This site on a PAAR repeat-containing protein from Burkholderiaceae is built entirely of loops, where backbone amides and carbonyls lie among small polar side chains and a few large nonpolar ones. A binder has to cover the nonpolar surface while supplying hydrogen bonds to the polar groups it shields from water. All structures and binding outcomes here are computed, and none is measured experimentally.

Target sequence: MTCPPIRDEVMQVMRATVGGKAQIVVGDTTSHGGRVISGSPSSTWGRAAIPIARKGDKVTCPICAPHVFEIAEGCANSLDFGAPVALEGHTTTCGAVLLAQPGGAES

Starting design, a 91-residue minibinder: SNKLKKIEELIRQAEELIKKINKGSEKEREAFKKEAKEIIKKLLKDLGDYLTKMQKMNLEFLKEEAEKPRGSPIGIANHILDIAKDVKAKL

The two are predicted to dock like this:
Amino acid sequence: MTCPPIRDEVMQVMRATVGGKAQIVVGDTTSHGGRVISGSPSSTWGRAAIPIARKGDKVTCPICAPHVFEIAEGCANSLDFGAPVALEGHTTTCGAVLLAQPGGAES
Amino acid sequence: SNKLKKIEELIRQAEELIKKINKGSEKEREAFKKEAKEIIKKLLKDLGDYLTKMQKMNLEFLKEEAEKPRGSPIGIANHILDIAKDVKAKL
Repeated sequence: MTCPPIRDEVMQVMRATVGGKAQIVVGDTTSHGGRVISGSPSSTWGRAAIPIARKGDKVTCPICAPHVFEIAEGCANSLDFGAPVALEGHTTTCGAVLLAQPGGAES
Repeated sequence: SNKLKKIEELIRQAEELIKKINKGSEKEREAFKKEAKEIIKKLLKDLGDYLTKMQKMNLEFLKEEAEKPRGSPIGIANHILDIAKDVKAKL
């Protein structure tokens, strides 16, 4: 068997988009190698019901002390019950950029 | 064309839904998701020939998200709008 079957839940992590930019969820990474570690108490995304990330949510940073920062930006016109959702390309308070890439995915 | 008029109306509906969600509360979550599902059904029914395979798959995924208790209405609605605008660009 040289062509394993495609599995929907493994092959595709569907992202919400806003103007073509991917919406961030808990576990996504930053350009500094950090990860989003908190998210919305109200709303989730995907089969694993992963909390979506919003402005003000916590992120780690392995290179900037004190190693925990916040998402600094959000989309003002896309609110998760009052809080702006975070998108790929938004920055953190340490200057990192959010990436729509799950970090250290458990294989 | 008739397809252009249909997609323009669906874009307007998605934009209005986003405005409602931005002003809304959690008690309206299910109503927002119901509105989103109606837009998805119309896209699939009336504009299916202009949707890519990936877009059809995304729309089916968004219907599933709408069924989840905490599925994000704003995430669903924004993604619908992006797909609808892409369809319009093809017409």

The binder's first two helices meet the target around S42, L79 and F81. Helix 3 and the loop after it lie against target W45, and helix 4 reaches the target stretches from R15 to G20 and from S78 to F81. Each candidate is made from, and compared with, the working design, meaning the best one so far.

N78L, in helix 4, makes predicted binding much weaker. The binder's asparagine rests against target V18 and hydrogen-bonds to target S78. Leucine touches both but cannot form that bond, and binder D82 also loses its bond to the backbone of target G20. The polar amide appears to matter here, and N78 stays.

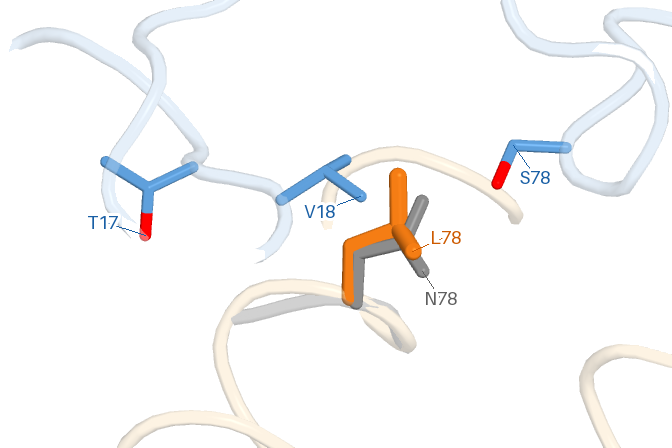
N78L beside target T17, V18 and S78, with the old binder overlaid on the new pose, the old side chain gray, the new one orange and target residues blue. In every panel, a dashed line is a polar contact in that particular model; some don't hold up in repeat predictions, and the text doesn't count them.

A candidate combining E26M in helix 2, R70Y in the loop, and P73W and N78I in helix 4 comes out far behind in the prediction. The original residues hydrogen-bond to target P41, S42, T44 and S78 and contact target F81. The candidate cannot be placed reliably on the target, so its contacts are unknown and no single replacement can be blamed.

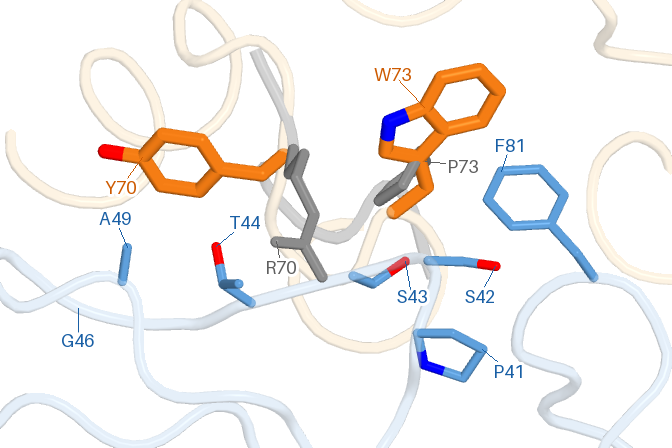
R70Y and P73W overlaid on the earlier pose, near target P41, S42, T44 and F81.

With E28D, predicted binding is essentially unchanged. This helix 2 position has no consistent contact with the target before or after the acidic side chain is shortened. The starting sequence remains the working design.

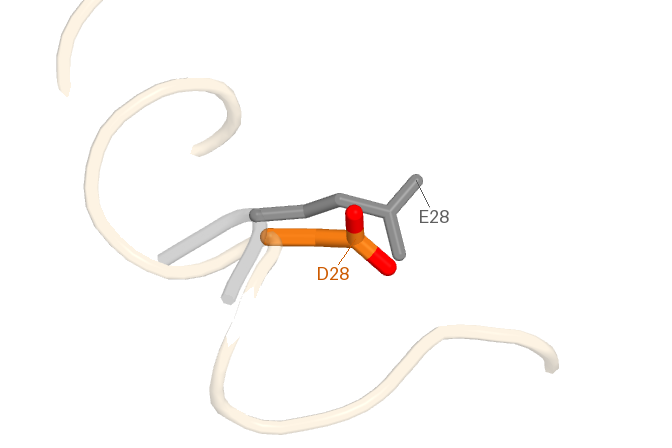
E28D, with no target residue close enough to draw.

S72N, in the loop before helix 4, improves predicted binding. Serine lies against target W45 and shares a backbone hydrogen bond with target T44. Asparagine gives up that bond but keeps W45, touches target I52 and hydrogen-bonds to target Q23, so its longer polar side chain may be useful for reach. Elsewhere, binder H79 gains a backbone bond with target T17, while binder I76 leaves W45. S72N enters the working design.

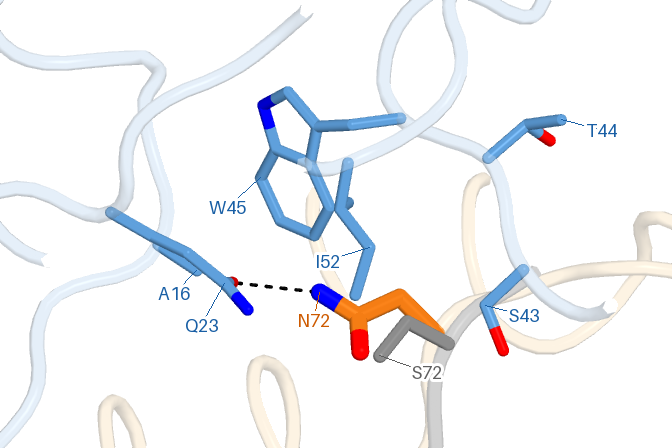
S72N among target Q23, T44, W45 and I52.

I74S, near the start of helix 4, underperforms in silico and is dropped. Isoleucine sits against target S78 and L79, whereas serine offers only a hydrogen bond to S78. Neighbouring contacts shift too, with binder N72 touching target S43 instead of I52. The new bond apparently does not repay the loss of nonpolar coverage.

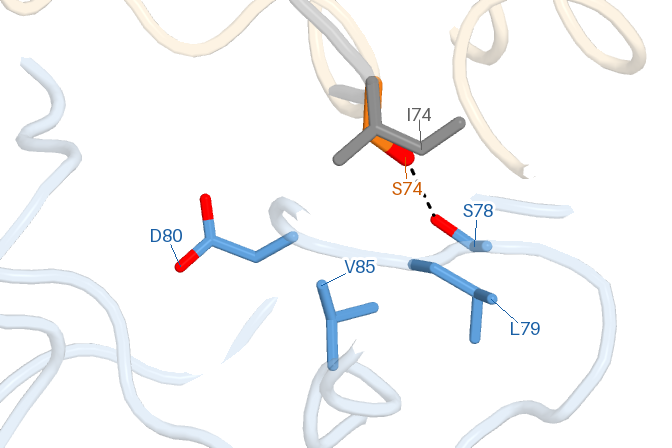
I74S beside target S78, L79, D80 and V85.

Combining E65I in helix 3 with R70M, P73F and I74S greatly reduces predicted binding. In the working design, E65 and R70 bond to the target backbone at G46, P41 and T44, while P73 and I74 cover target F81, S78 and L79. No dependable complex emerges for the candidate. I74S is already unfavorable alone, but the shares of the others cannot be separated.

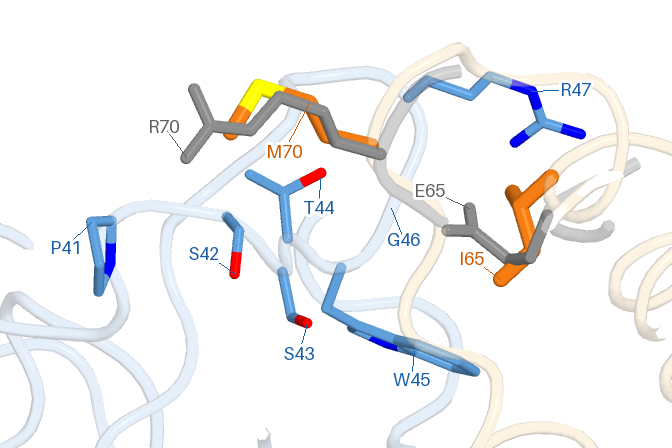
R70M and E65I along the target loop from P41 to R47.

The candidate carrying E28D, G71A, N72F and P73V falls far behind in the prediction. Its position on the target is uncertain, so there are no new contacts to compare. Phenylalanine cannot reproduce the side-chain bond from binder N72 to target Q23, which is one possible cause, though the simultaneous changes on either side of it prevent a firm conclusion.

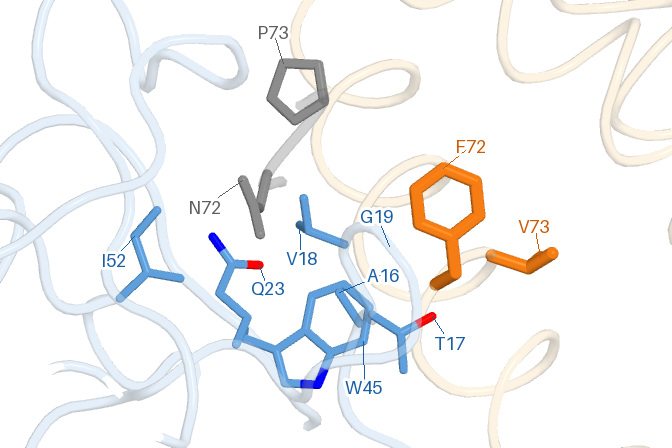
N72F and P73V overlaid on the earlier pose, near target T17, Q23, W45 and I52.

I7V, in helix 1, leaves predicted binding about the same. Neither isoleucine nor the smaller valine makes lasting contact with the target, and this candidate is not adopted.

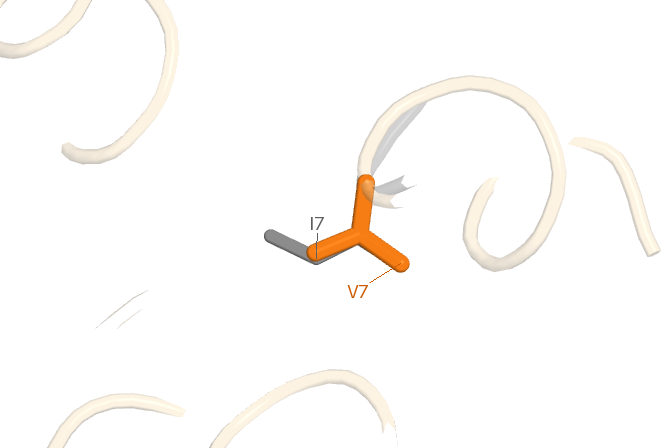
I7V, with no target residue within drawing distance.

With R29K in helix 2 alongside E65R, K68I and P73A, predicted binding is much weaker. Binder R29 normally bonds to target S42 and S43 and joins P73 against target F81, while binder E65 and K68 bond to the backbone of target G46. Disturbing these polar contacts could be costly, but the candidate has no trustworthy bound arrangement in which to check that.

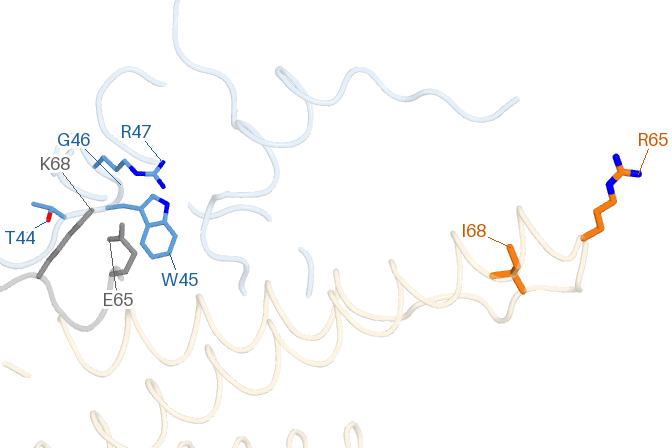
E65R and K68I overlaid on the earlier pose, beside target T44, W45, G46 and R47.

E26S reduces predicted binding. From helix 2, glutamate hydrogen-bonds to target S42 and lies against target F81. Serine loses the bond and only grazes the ring, which suggests that a polar group here also needs enough length to reach. E26 is retained.

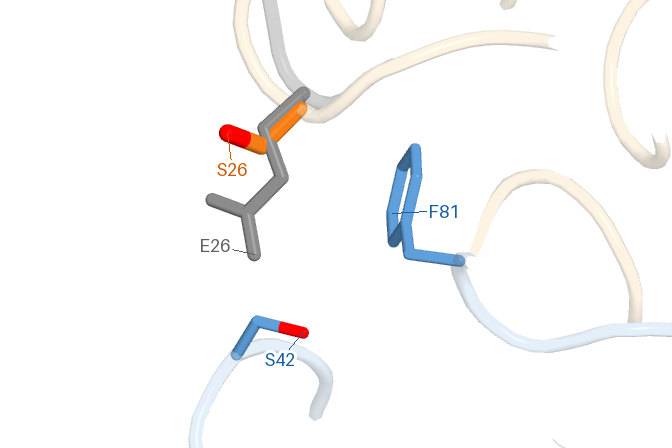
E26S with target S42 and F81.

A candidate with I7V, the helix 2 replacements K37R and E38K, and the loop replacement G71A comes out ahead in the prediction. Binder positions 7, 37 and 38 have no persistent target contact, and A71, like the glycine, only brushes target S43 and T44. Binder F32 newly touches target F81. Alanine might restrict the loop, or the added positive charge might help, but the contacts do not settle the cause. All four replacements join S72N in the working design.

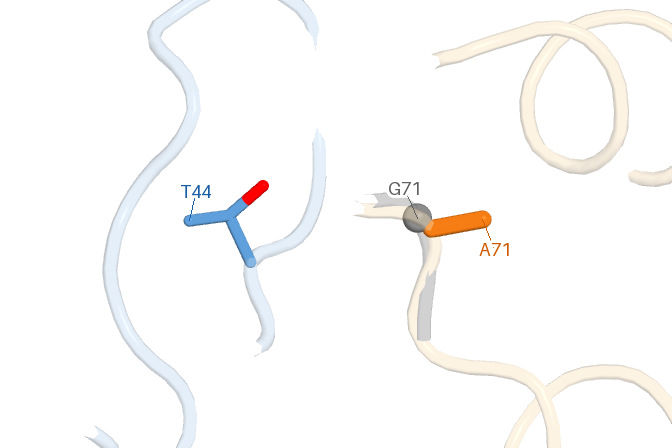
G71A next to target T44.

Together, I18F in helix 1, R29S, F32Y and R70Y underperform by a wide margin in silico. Binder I18 is only marginally in contact with target N77, and F32 touches target F81, while the two arginines bond along the target loop from P41 to T44. Their removal is a plausible cause, although the candidate cannot be positioned with confidence and nothing isolates either arginine.

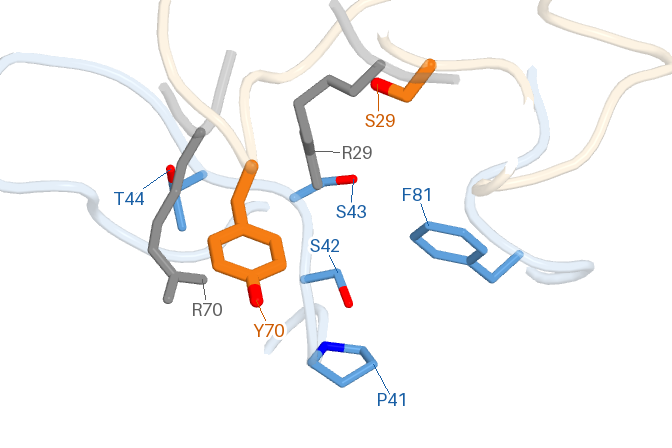
R70Y and R29S near target P41, S42, S43, T44 and F81.

The combination of N22L, F61L, E65M and D82S sharply reduces predicted binding. It removes side chains that bond to the target backbone in separate places: binder N22 at target N77 and L79, E65 at target G46, and D82 at target G19 and G20. It also takes the ring of binder F61 away from target M14 and W45. Without a reliable complex, these losses cannot be ranked.

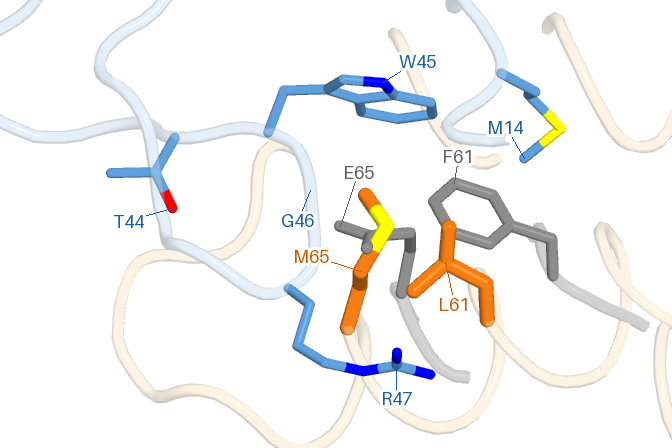
E65M and F61L beside target M14, W45 and G46.

For D82Y, in helix 4, predicted binding is weaker. Aspartate hydrogen-bonds to target T17 and to the backbone of G19 and G20, a natural setting for a carboxylate, which can accept bonds from neighbouring NH groups. Tyrosine leans on T17 and G20 without those bonds. Gains elsewhere, including a backbone bond between binder N72 and target T44, seem not to compensate, and D82 stays.

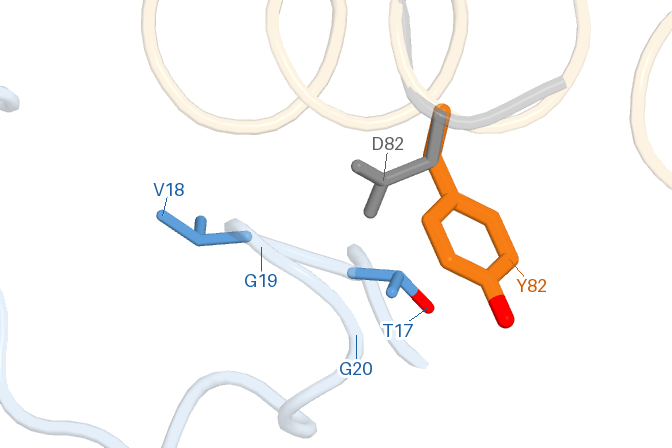
D82Y against target T17, V18, G19 and G20.

N22Y, in helix 1, comes out far behind in the prediction. Asparagine bonds to the backbone of target N77 and L79 and also nestles against L79. With tyrosine there is no convincing placement of the binder. Since this is the only replacement, the position is clearly sensitive to it, probably because a bulky ring cannot reproduce the fit of a compact amide.

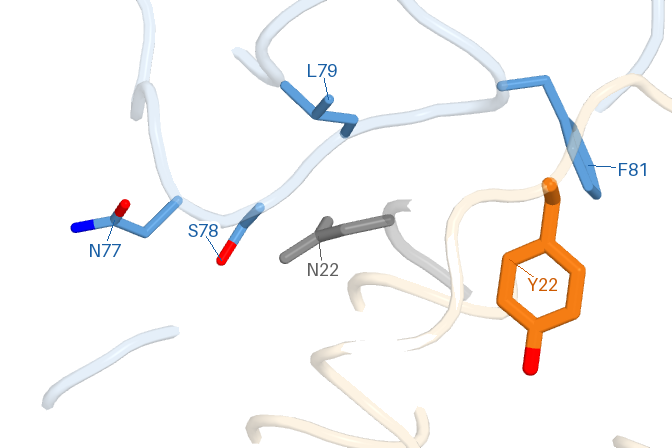
N22Y overlaid on the earlier pose, near target N77, S78, L79 and F81.

H79M, in helix 4, underperforms the working design in silico and is set aside. Histidine contacts target A16 and bonds to the backbone of R15 and T17. Methionine spreads across target M14, A16, T17 and W45 but makes none of those bonds, and binder D82 loses its close packing with target G19. Broader nonpolar contact appears to be a poor exchange for hydrogen bonding here.

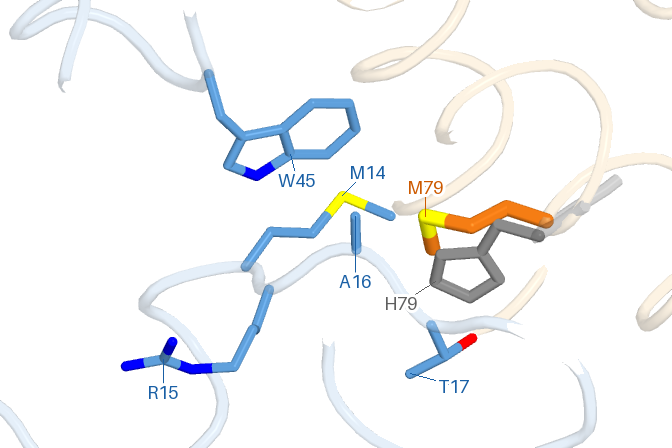
H79M among target M14, R15, A16, T17 and W45.

When N22V, E26D, P73A and D82H are made together, predicted binding is greatly reduced. Valine removes the amide that binder N22 presents to the target backbone, and histidine replaces the carboxylate facing target T17, G19 and G20. The other replacements alter residues touching target F81. Earlier candidates make positions 22, 26 and 82 all suspects, but this complex is too uncertain to distinguish among them.

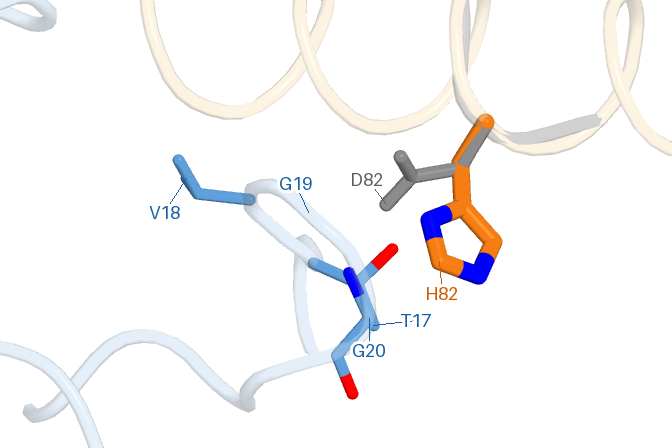
D82H overlaid on the earlier pose, beside target T17, V18, G19 and G20.

N72S restores the original loop residue and leaves predicted binding roughly unchanged. Serine loses the bond to target Q23 but makes a backbone bond with T44 and keeps both W45 and I52. Elsewhere, binder E26 and I76 gain contact while F32 and N58 lose it. The earlier advantage of asparagine thus seems to depend on the surrounding sequence, and the Q23 bond looks dispensable. The working design keeps N72.

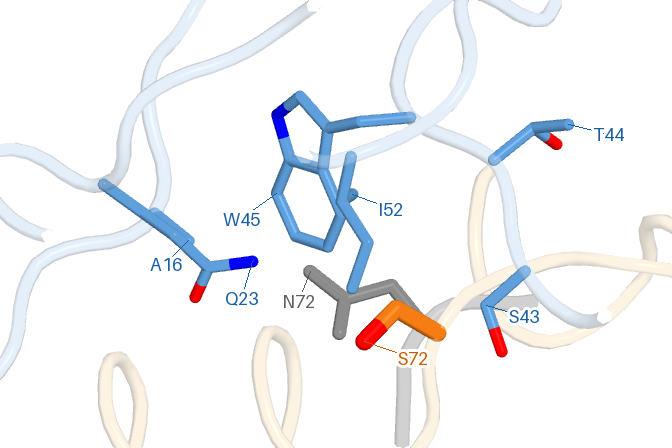
N72S among target Q23, T44, W45 and I52.

P73V, at the start of helix 4, makes predicted binding much stronger and is adopted. Proline rests against target F81 and valine hardly reaches it, so the direct contact does not explain the gain. Around it, binder N72 gains a backbone bond with target T44, I74 touches target D80 and E26 settles against target S42. Binder F32 leaves F81, and R70 loses part of its bonding to T44. Valine may let the turn into the helix seat more favorably. Its presence in an earlier, much weaker candidate now points suspicion at N72F, without proving that replacement responsible.

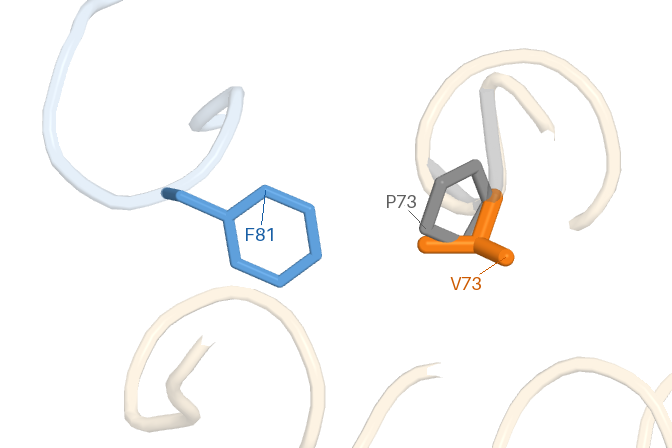
P73V beside target F81.

This candidate is the best design overall and comes out far ahead of the start in the prediction. It carries I7V, K37R, E38K, G71A, S72N and P73V, and its interface is modelled with confidence.

Final sequence: SNKLKKVEELIRQAEELIKKINKGSEKEREAFKKEARKIIKKLLKDLGDYLTKMQKMNLEFLKEEAEKPRANVIGIANHILDIAKDVKAKL

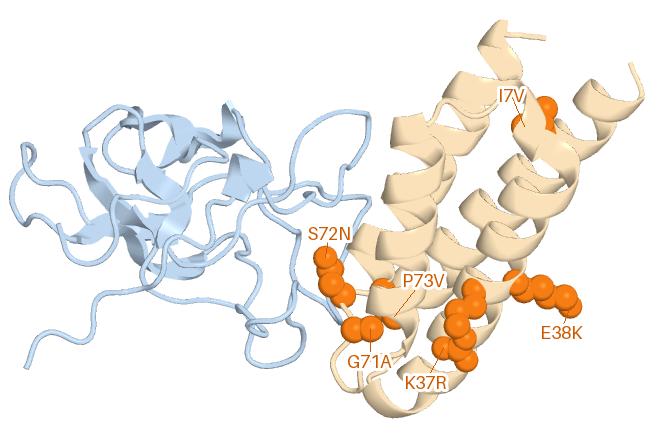
The whole final complex, with the target pale blue, the binder pale orange and the side chains that differ from the start shown as orange spheres.

The predictions favor a binder that meets this target's loops with well-placed polar side chains. Single replacements support a compact amide at binder position 22 for the backbone of target N77 and L79, and another at 78 for target S78. They also support histidine at 79 for target R15 and T17, aspartate at 82 for target T17, G19 and G20, and the reach of glutamate at 26 for target S42. Binder R29, E65, K68 and R70 bond along the target loop from P41 to G46 and are reasonable to keep, although they are tested only in combinations.

Nonpolar contact is favored at binder position 74, where isoleucine covers target S78 to D80. Binder F61 and L62 cover target M14 and W45 in the final model, but neither is tested alone. Near the start of helix 4, the predictions prefer valine to proline at 73, accept asparagine or serine at 72, and accommodate alanine at 71. They disfavor shrinking E26 or I74 to serine, changing several interface residues at once, and trading the hydrogen-bonding side chains at 22, 78, 79 or 82 for the nonpolar or aromatic ones tried here.